Interviewer: The target is the ImmA/IrrE family metallo-endopeptidase from Lactiplantibacillus.

Target sequence: MNDKFEVFMERLLQYAFDSKIGYILTKKLEPYTPSVAVPEDNQIIINMNWHNHDEIPFSLAHEIGHFVNGDTGTLYYTSNTFMQKSEREANLRALELILPIYADINQGMVPNNYQTVMNQLQIPQCLDSDVRVQLFKMDFH

Starting minibinder: QKYRAVSVLLIRIGNKYRALIQLDDGRVVVAPIDEFDLSKYEPDVAEKLKKNFDEFVKKYPPSNETVEVEASIN

Computed backbone of the complex, before any changes:
Amino acid sequence: MNDKFEVFMERLLQYAFDSKIGYILTKKLEPYTPSVAVPEDNQIIINMNWHNHDEIPFSLAHEIGHFVNGDTGTLYYTSNTFMQKSEREANLRALELILPIYADINQGMVPNNYQTVMNQLQIPQCLDSDVRVQLFKMDFH
Amino acid sequence: QKYRAVSVLLIRIGNKYRALIQLDDGRVVVAPIDEFDLSKYEPDVAEKLKKNFDEFVKKYPPSNETVEVEASIN
Repeated sequence: MNDKFEVFMERLLQYAFDSKIGYILTKKLEPYTPSVAVPEDNQIIINMNWHNHDEIPFSLAHEIGHFVNGDTGTLYYTSNTFMQKSEREANLRALELILPIYADINQGMVPNNYQTVMNQLQIPQCLDSDVRVQLFKMDFH
Repeated sequence: QKYRAVSVLLIRIGNKYRALIQLDDGRVVVAPIDEFDLSKYEPDVAEKLKKNFDEFVKKYPPSNETVEVEASIN
């Protein structure tokens, strides 16, 4: 369980603010409505009523990733080909954002078992090899 | 072919009016309220969306604050 939820959110939102990315944290969406990035409006809309509370920090990092990657289009989530590539790149960027925060919060002590990190941050299991690569890069530059 | 919506959030940022609509198949659409093609929605949903959009613009004139309003479509 991610008992450092508030710290992750504060760090990620500070990154968004420093990057000139607007954000709206809303509790007025349904529990299964996904968060979205709207680059054309320079806005991230984060569903704070999301059914799995511990997923919200990674979801926020993911939406920030769309901005950093320069993704566009209001409906790009419905294009299978473009959605798959854009979503993977956003996930990779999200790992680059959230894993250093995790390490910092844990005073540089990251578990050897990367699955522990993934479980605490609710990172999708399809990213397990990517998490291993990112954690390796953080240890050796 | 025609869309049904399960939830709608209306958002005004400054002088820009947006809607976030979740469709019944799970897709999410975010666009300016004047860019939605309401003819692609089931007639009862389209009528409610138009009413909600018009009321939102009238009730919340432009300002420096962000406004969020849940809209009823049932």

Designer: All structures and binding changes here are computed rather than measured, reflecting how a structure prediction model judges each variant's interface.

Interviewer: Would you expect proline in place of the binder's Arg27 to loosen its hold on the target?

Designer: No, the predicted hold tightens, and Pro27 is kept. Arg27, on the third strand, only grazes target Thr78, and proline makes no lasting contact, so the contacts don't explain the gain. Proline may help by restricting the backbone.

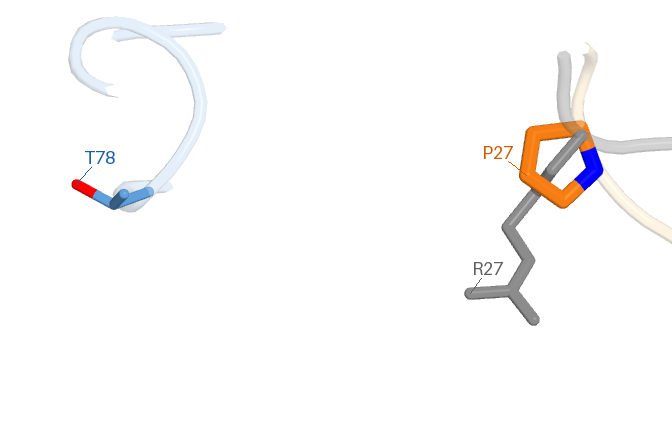
Proline in place of Arg27 near target Thr78, with the old side chain gray, the new one orange and target residues blue. Only one of the repeated predictions is pictured each time, with dashes for its possible hydrogen bonds; the discussion ignores those that don't recur across predictions.

Interviewer: With alanine in place of Leu9 and isoleucine in place of Gln22, is the binder stronger or weaker than the best design so far?

Designer: Weaker, as modelled. On the first strand, Leu9 rests against target Lys28 and Leu29, while alanine hardly reaches Leu29. On the second, isoleucine cannot make Gln22's hydrogen bond to target Thr33. The binder also shifts, and its Leu20 trades target Leu29 and Ile45 for Val36. Either substitution could be responsible.

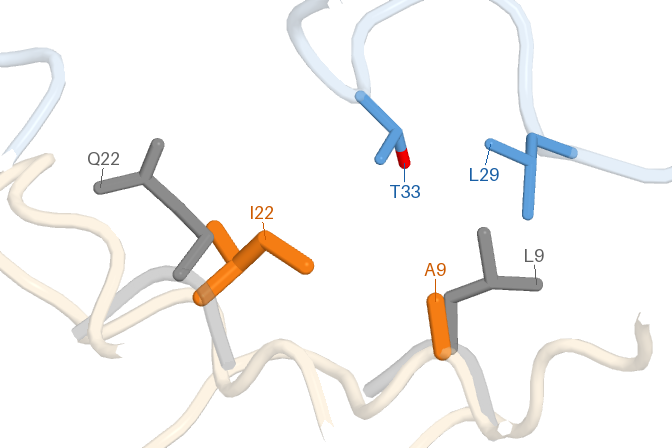
Alanine in place of Leu9 and isoleucine in place of Gln22 near target Leu29 and Thr33, with the old binder overlaid on the new pose.

Interviewer: Which way does affinity move with tyrosine in place of Lys16?

Designer: Sharply downward, in the prediction. Lys16, on the second strand, just brushes target Asp41, and the tyrosine variant has no reliable placement. Losing a positive charge near that acid may matter, as may the ring's bulk.

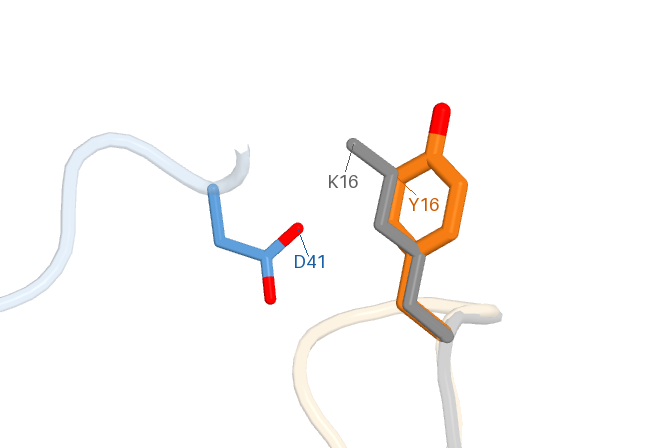
Tyrosine in place of Lys16, with target Asp41.

Interviewer: Is the variant with isoleucine in place of Glu70 predicted to be the better binder?

Designer: No, it is predicted to be far worse. Glu70, on the fourth strand, lies against target Lys28, and with isoleucine the docking becomes uncertain. A branched hydrocarbon probably suits this charged neighborhood poorly.

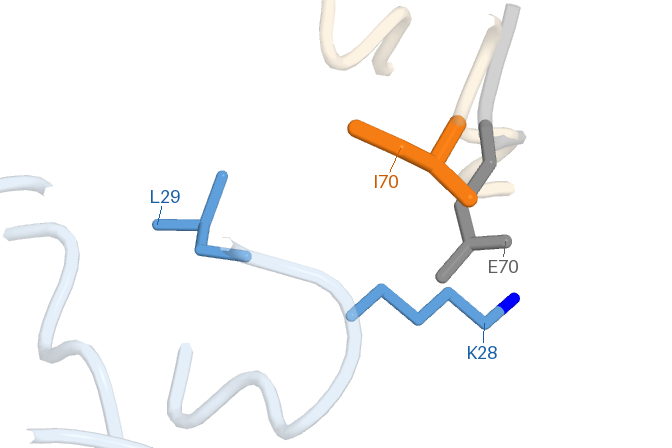
Isoleucine in place of Glu70, with target Lys28 and Leu29.

Interviewer: Would lysine in place of Ser7 make binding weaker or stronger?

Designer: Much weaker, the model predicts. Ser7, on the first strand, sits against target Glu30. Lysine might seem a natural partner for that acid, yet no convincing complex emerges. Perhaps it is too long, or repelled by target Lys28.

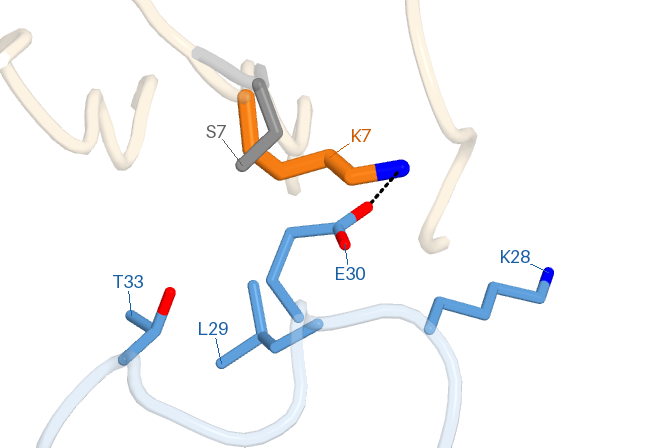
Lysine in place of Ser7, with target Lys28, Leu29, Glu30 and Thr33.

Interviewer: Would you expect methionine in place of Val30 to loosen the hold?

Designer: Yes, the predicted hold loosens greatly. The binder's Val30, on the third strand, nestles against target Val38, and with methionine the model cannot place the binder reliably. Both residues are hydrophobic, so length or shape is the likelier problem.

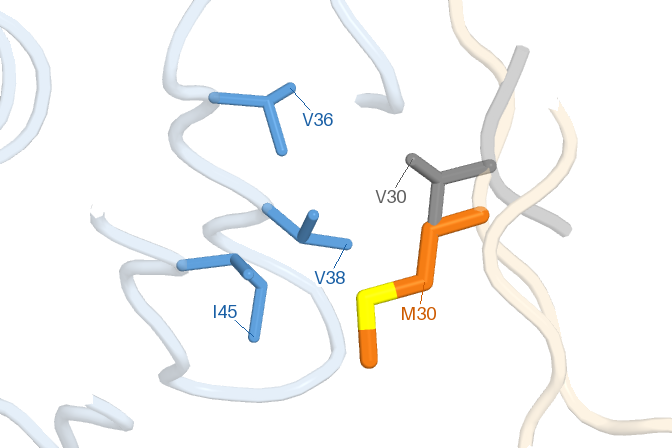
Methionine in place of Val30, with target Val36, Val38 and Ile45.

Interviewer: Does threonine in place of Gln22 give a stronger or weaker binder?

Designer: Weaker, by prediction. Threonine still hydrogen-bonds to target Thr33 but loses glutamine's packing against it, suggesting that reach matters here as well as polarity.

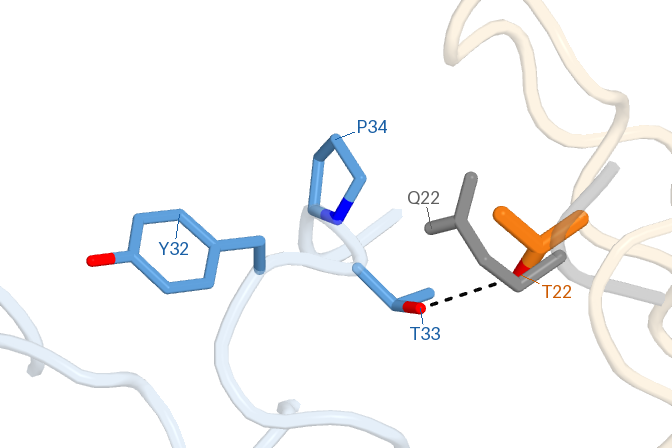
Threonine in place of Gln22, with target Tyr32, Thr33 and Pro34.

Interviewer: Where does affinity go with glycine in place of Arg18?

Designer: Computed affinity falls steeply. Arg18, on the second strand, leans on target Asp41 and forms a salt bridge with it. Glycine can do neither and may also loosen the strand, and the binder's position becomes uncertain.

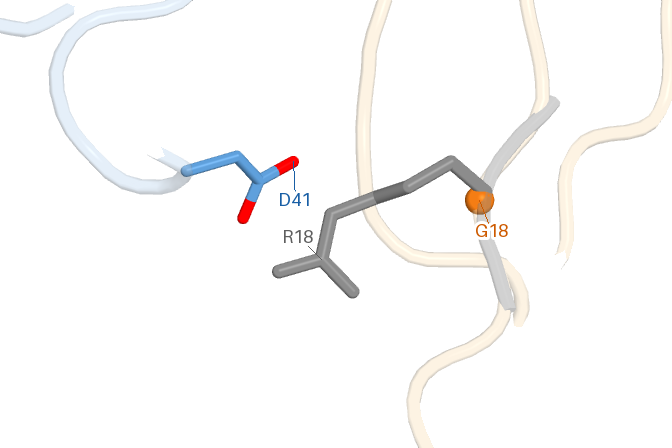
Glycine in place of Arg18 near target Asp41, with the variant overlaid on the earlier design's pose.

Interviewer: Is leucine in place of Val28 predicted to bind better?

Designer: No, it is predicted to be comparable, so valine stays. Both side chains touch target Thr33 from the third strand, and leucine exchanges target Pro34 for Val36, apparently an even trade of nonpolar contacts.

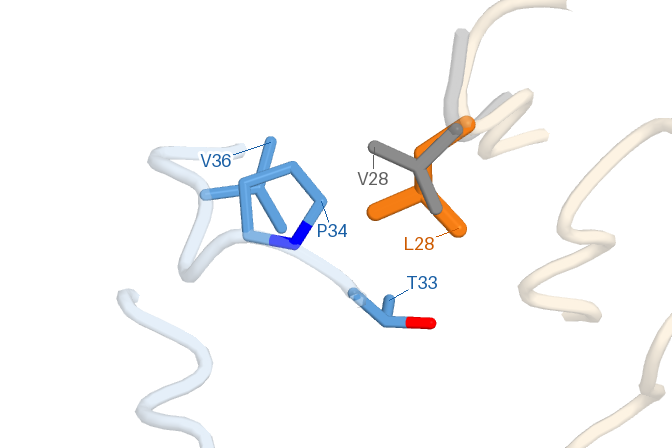
Leucine in place of Val28, with target Thr33, Pro34 and Val36.

Interviewer: Would asparagine in place of both Arg18 and Glu68 weaken or strengthen binding?

Designer: It is expected to weaken it greatly. Neutral asparagine cannot replace Arg18's salt bridge to target Asp41. Glu68, on the fourth strand, has a hydrogen bond to target Thr26 and a backbone one to Lys28, but the variant yields no trustworthy arrangement to compare. The cost of changing Glu68 alone remains unknown.

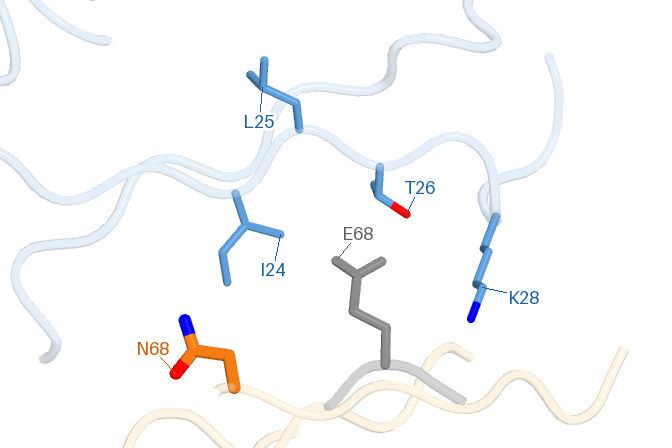
Asparagine in place of Glu68 near target Ile24, Leu25, Thr26 and Lys28, with the variant overlaid on the earlier design's pose.

Interviewer: Would you expect aspartate in place of Ser7 to loosen the hold?

Designer: No, the modelled hold tightens greatly, and Asp7 joins Pro27 in the best design so far. Aspartate keeps serine's contact with target Glu30, adds packing against Leu29, and hydrogen-bonds to Thr33 and the backbone of Glu30. That fit to the target's loop seems to outweigh bringing two acids together. Elsewhere, binder Pro27, Val30 and Glu68 gain packing against target Tyr76, Thr74 and Thr26, respectively, while Gln22 loses its hydrogen bond and Glu70 leaves target Lys28.

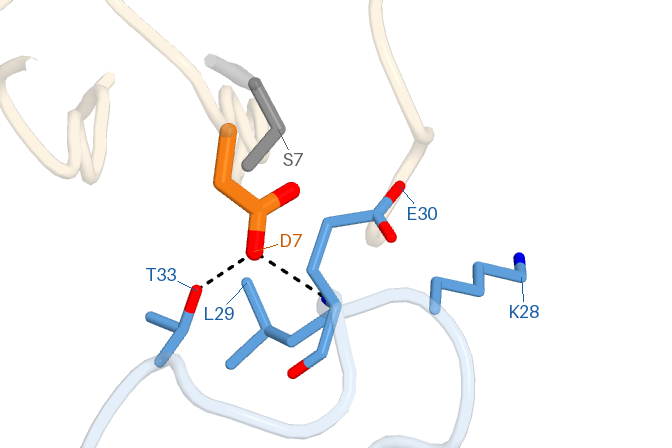
Aspartate in place of Ser7, with target Lys28, Leu29, Glu30 and Thr33.

Interviewer: Is the variant with arginine in place of Glu70 stronger or weaker than that design?

Designer: Neither, it is predicted to be about on par, so Glu70 stays. Arginine turns a like-charge encounter with target Glu30 into a salt bridge and rests against Lys28. However, the contacts with target Tyr76 and Thr74 disappear, possibly cancelling the benefit.

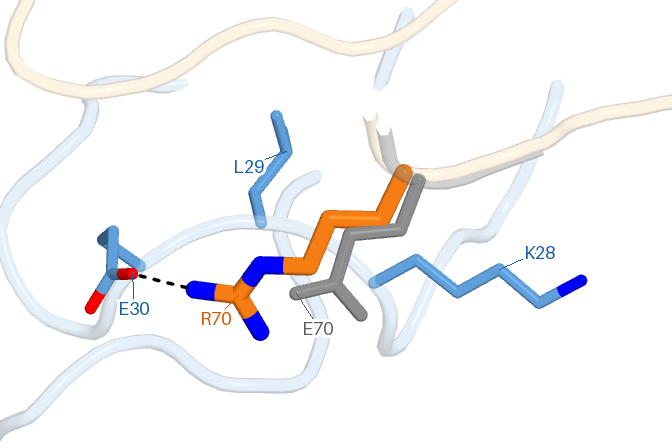
Arginine in place of Glu70, with target Lys28, Leu29 and Glu30.

Interviewer: Which way does affinity move with threonine in place of Val30 and glutamine in place of Glu70?

Designer: Far downward, as computed. Threonine loses valine's contact with target Thr74 and scarcely meets Val38. Glutamine removes the like charge and hydrogen-bonds to target Glu30 and the backbone of Lys28. Some packing appears elsewhere, though binder Leu20 leaves target Leu29. I suspect the polar hydroxyl at a hydrophobic spot, but neither substitution is tested alone.

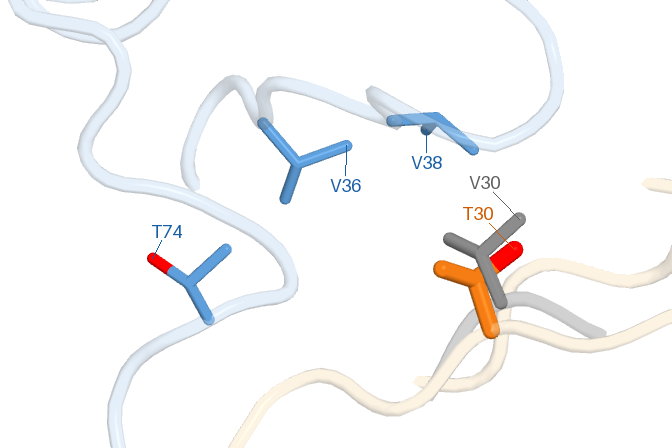
Threonine in place of Val30, with target Val36, Val38 and Thr74.

Interviewer: Is lysine in place of Arg18 predicted to make the better binder?

Designer: No, the prediction is comparable, and Arg18 stays. Lysine preserves both the packing and the salt bridge with target Asp41. Alongside the glycine and asparagine variants, this suggests that a long, positive side chain is what counts.

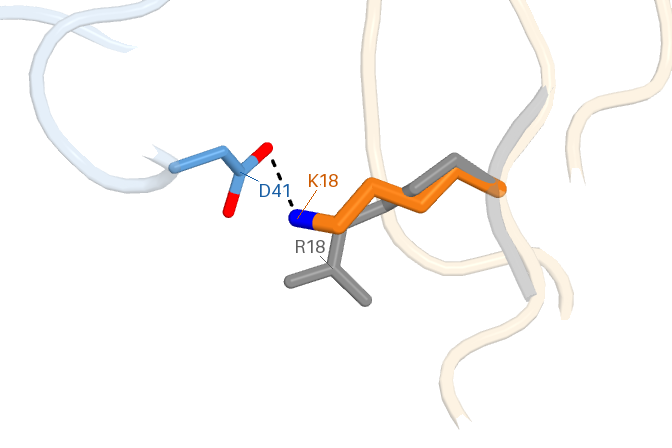
Lysine in place of Arg18 near target Asp41, with the old binder overlaid on the new pose.

Interviewer: Would methionine in place of Leu20, with histidine in place of Gln22, bind more weakly or more strongly?

Designer: More strongly, the model predicts, and both are kept. On the second strand, flexible methionine retains leucine's contacts with target Leu29 and Ile45 and also reaches Val36. Gln22 by now only skims target Tyr32, Thr33 and Pro34, whereas histidine presses against Thr33 and hydrogen-bonds to it. Either or both could supply the gain.

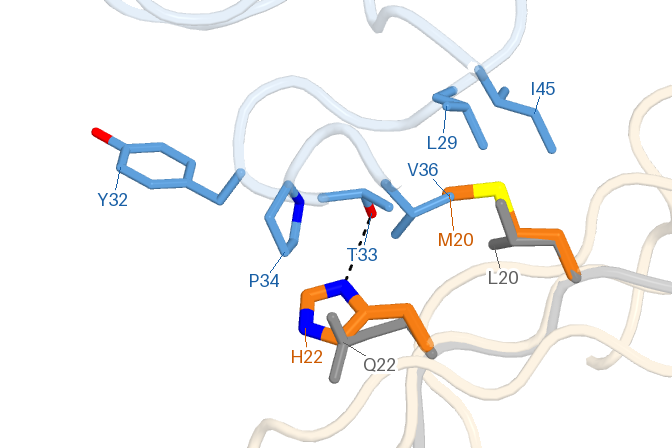
Methionine in place of Leu20 and histidine in place of Gln22, with target Leu29, Thr33, Val36 and Ile45.

Interviewer: Would you expect methionine in place of Tyr3 to loosen the hold?

Designer: No, the predicted hold is essentially unchanged, and Tyr3 stays. Neither side chain makes a consistent target contact from this loop position.

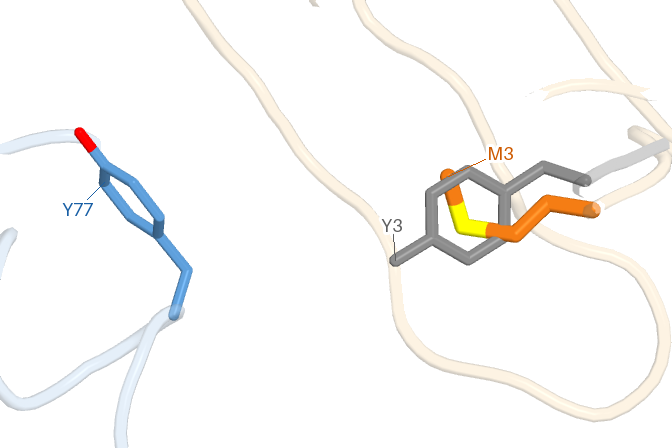
Methionine in place of Tyr3, with target Tyr77.

Interviewer: Which design comes out best overall?

Designer: The one carrying Asp7, Met20, His22 and Pro27. It is predicted to bind far better than the starting design, with a confidently modelled interface.

Its sequence is: QKYRAVDVLLIRIGNKYRAMIHLDDGPVVVAPIDEFDLSKYEPDVAEKLKKNFDEFVKKYPPSNETVEVEASIN

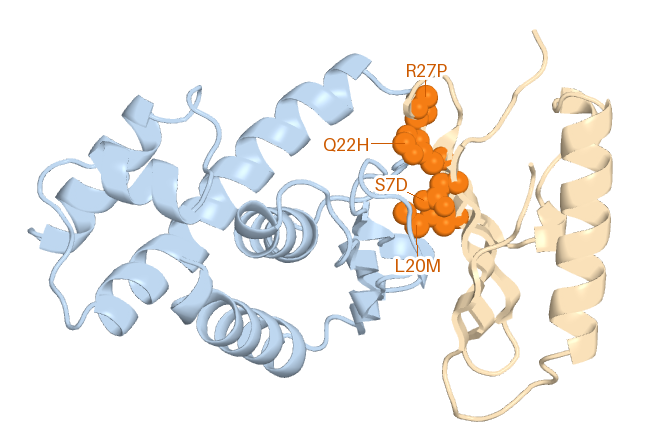
The whole final complex, with the target pale blue, the binder pale orange and side chains that differ from the start as orange spheres.

Interviewer: So what does this target want from a binder?

Designer: The predictions favor a hydrophobic sheet face with polar anchors around it. Binder Leu9, Ile11, Met20 and Val28 cover target Leu29, Pro34, Val36 and Ile45, while compact Val30 meets target Val38 and Pro27 lies against target Tyr77. For anchors, they favor a short hydrogen-bond acceptor at binder position 7 for the target loop around Glu30, a polar residue at 22 that can also pack against target Thr33, and arginine or lysine at 18 for target Asp41. Binder Glu68 adds a backbone hydrogen bond to target Lys28.

In the binder, the predictions argue against lysine at 7, tyrosine at 16, losing the charge at 18, threonine at 22, methionine at 30 and isoleucine at 70. Alanine at 9 and threonine at 30 are also suspect, though each appears only alongside another substitution. Charge alone is a poor guide near target Glu30, where the modelled fit to the loop seems to matter more.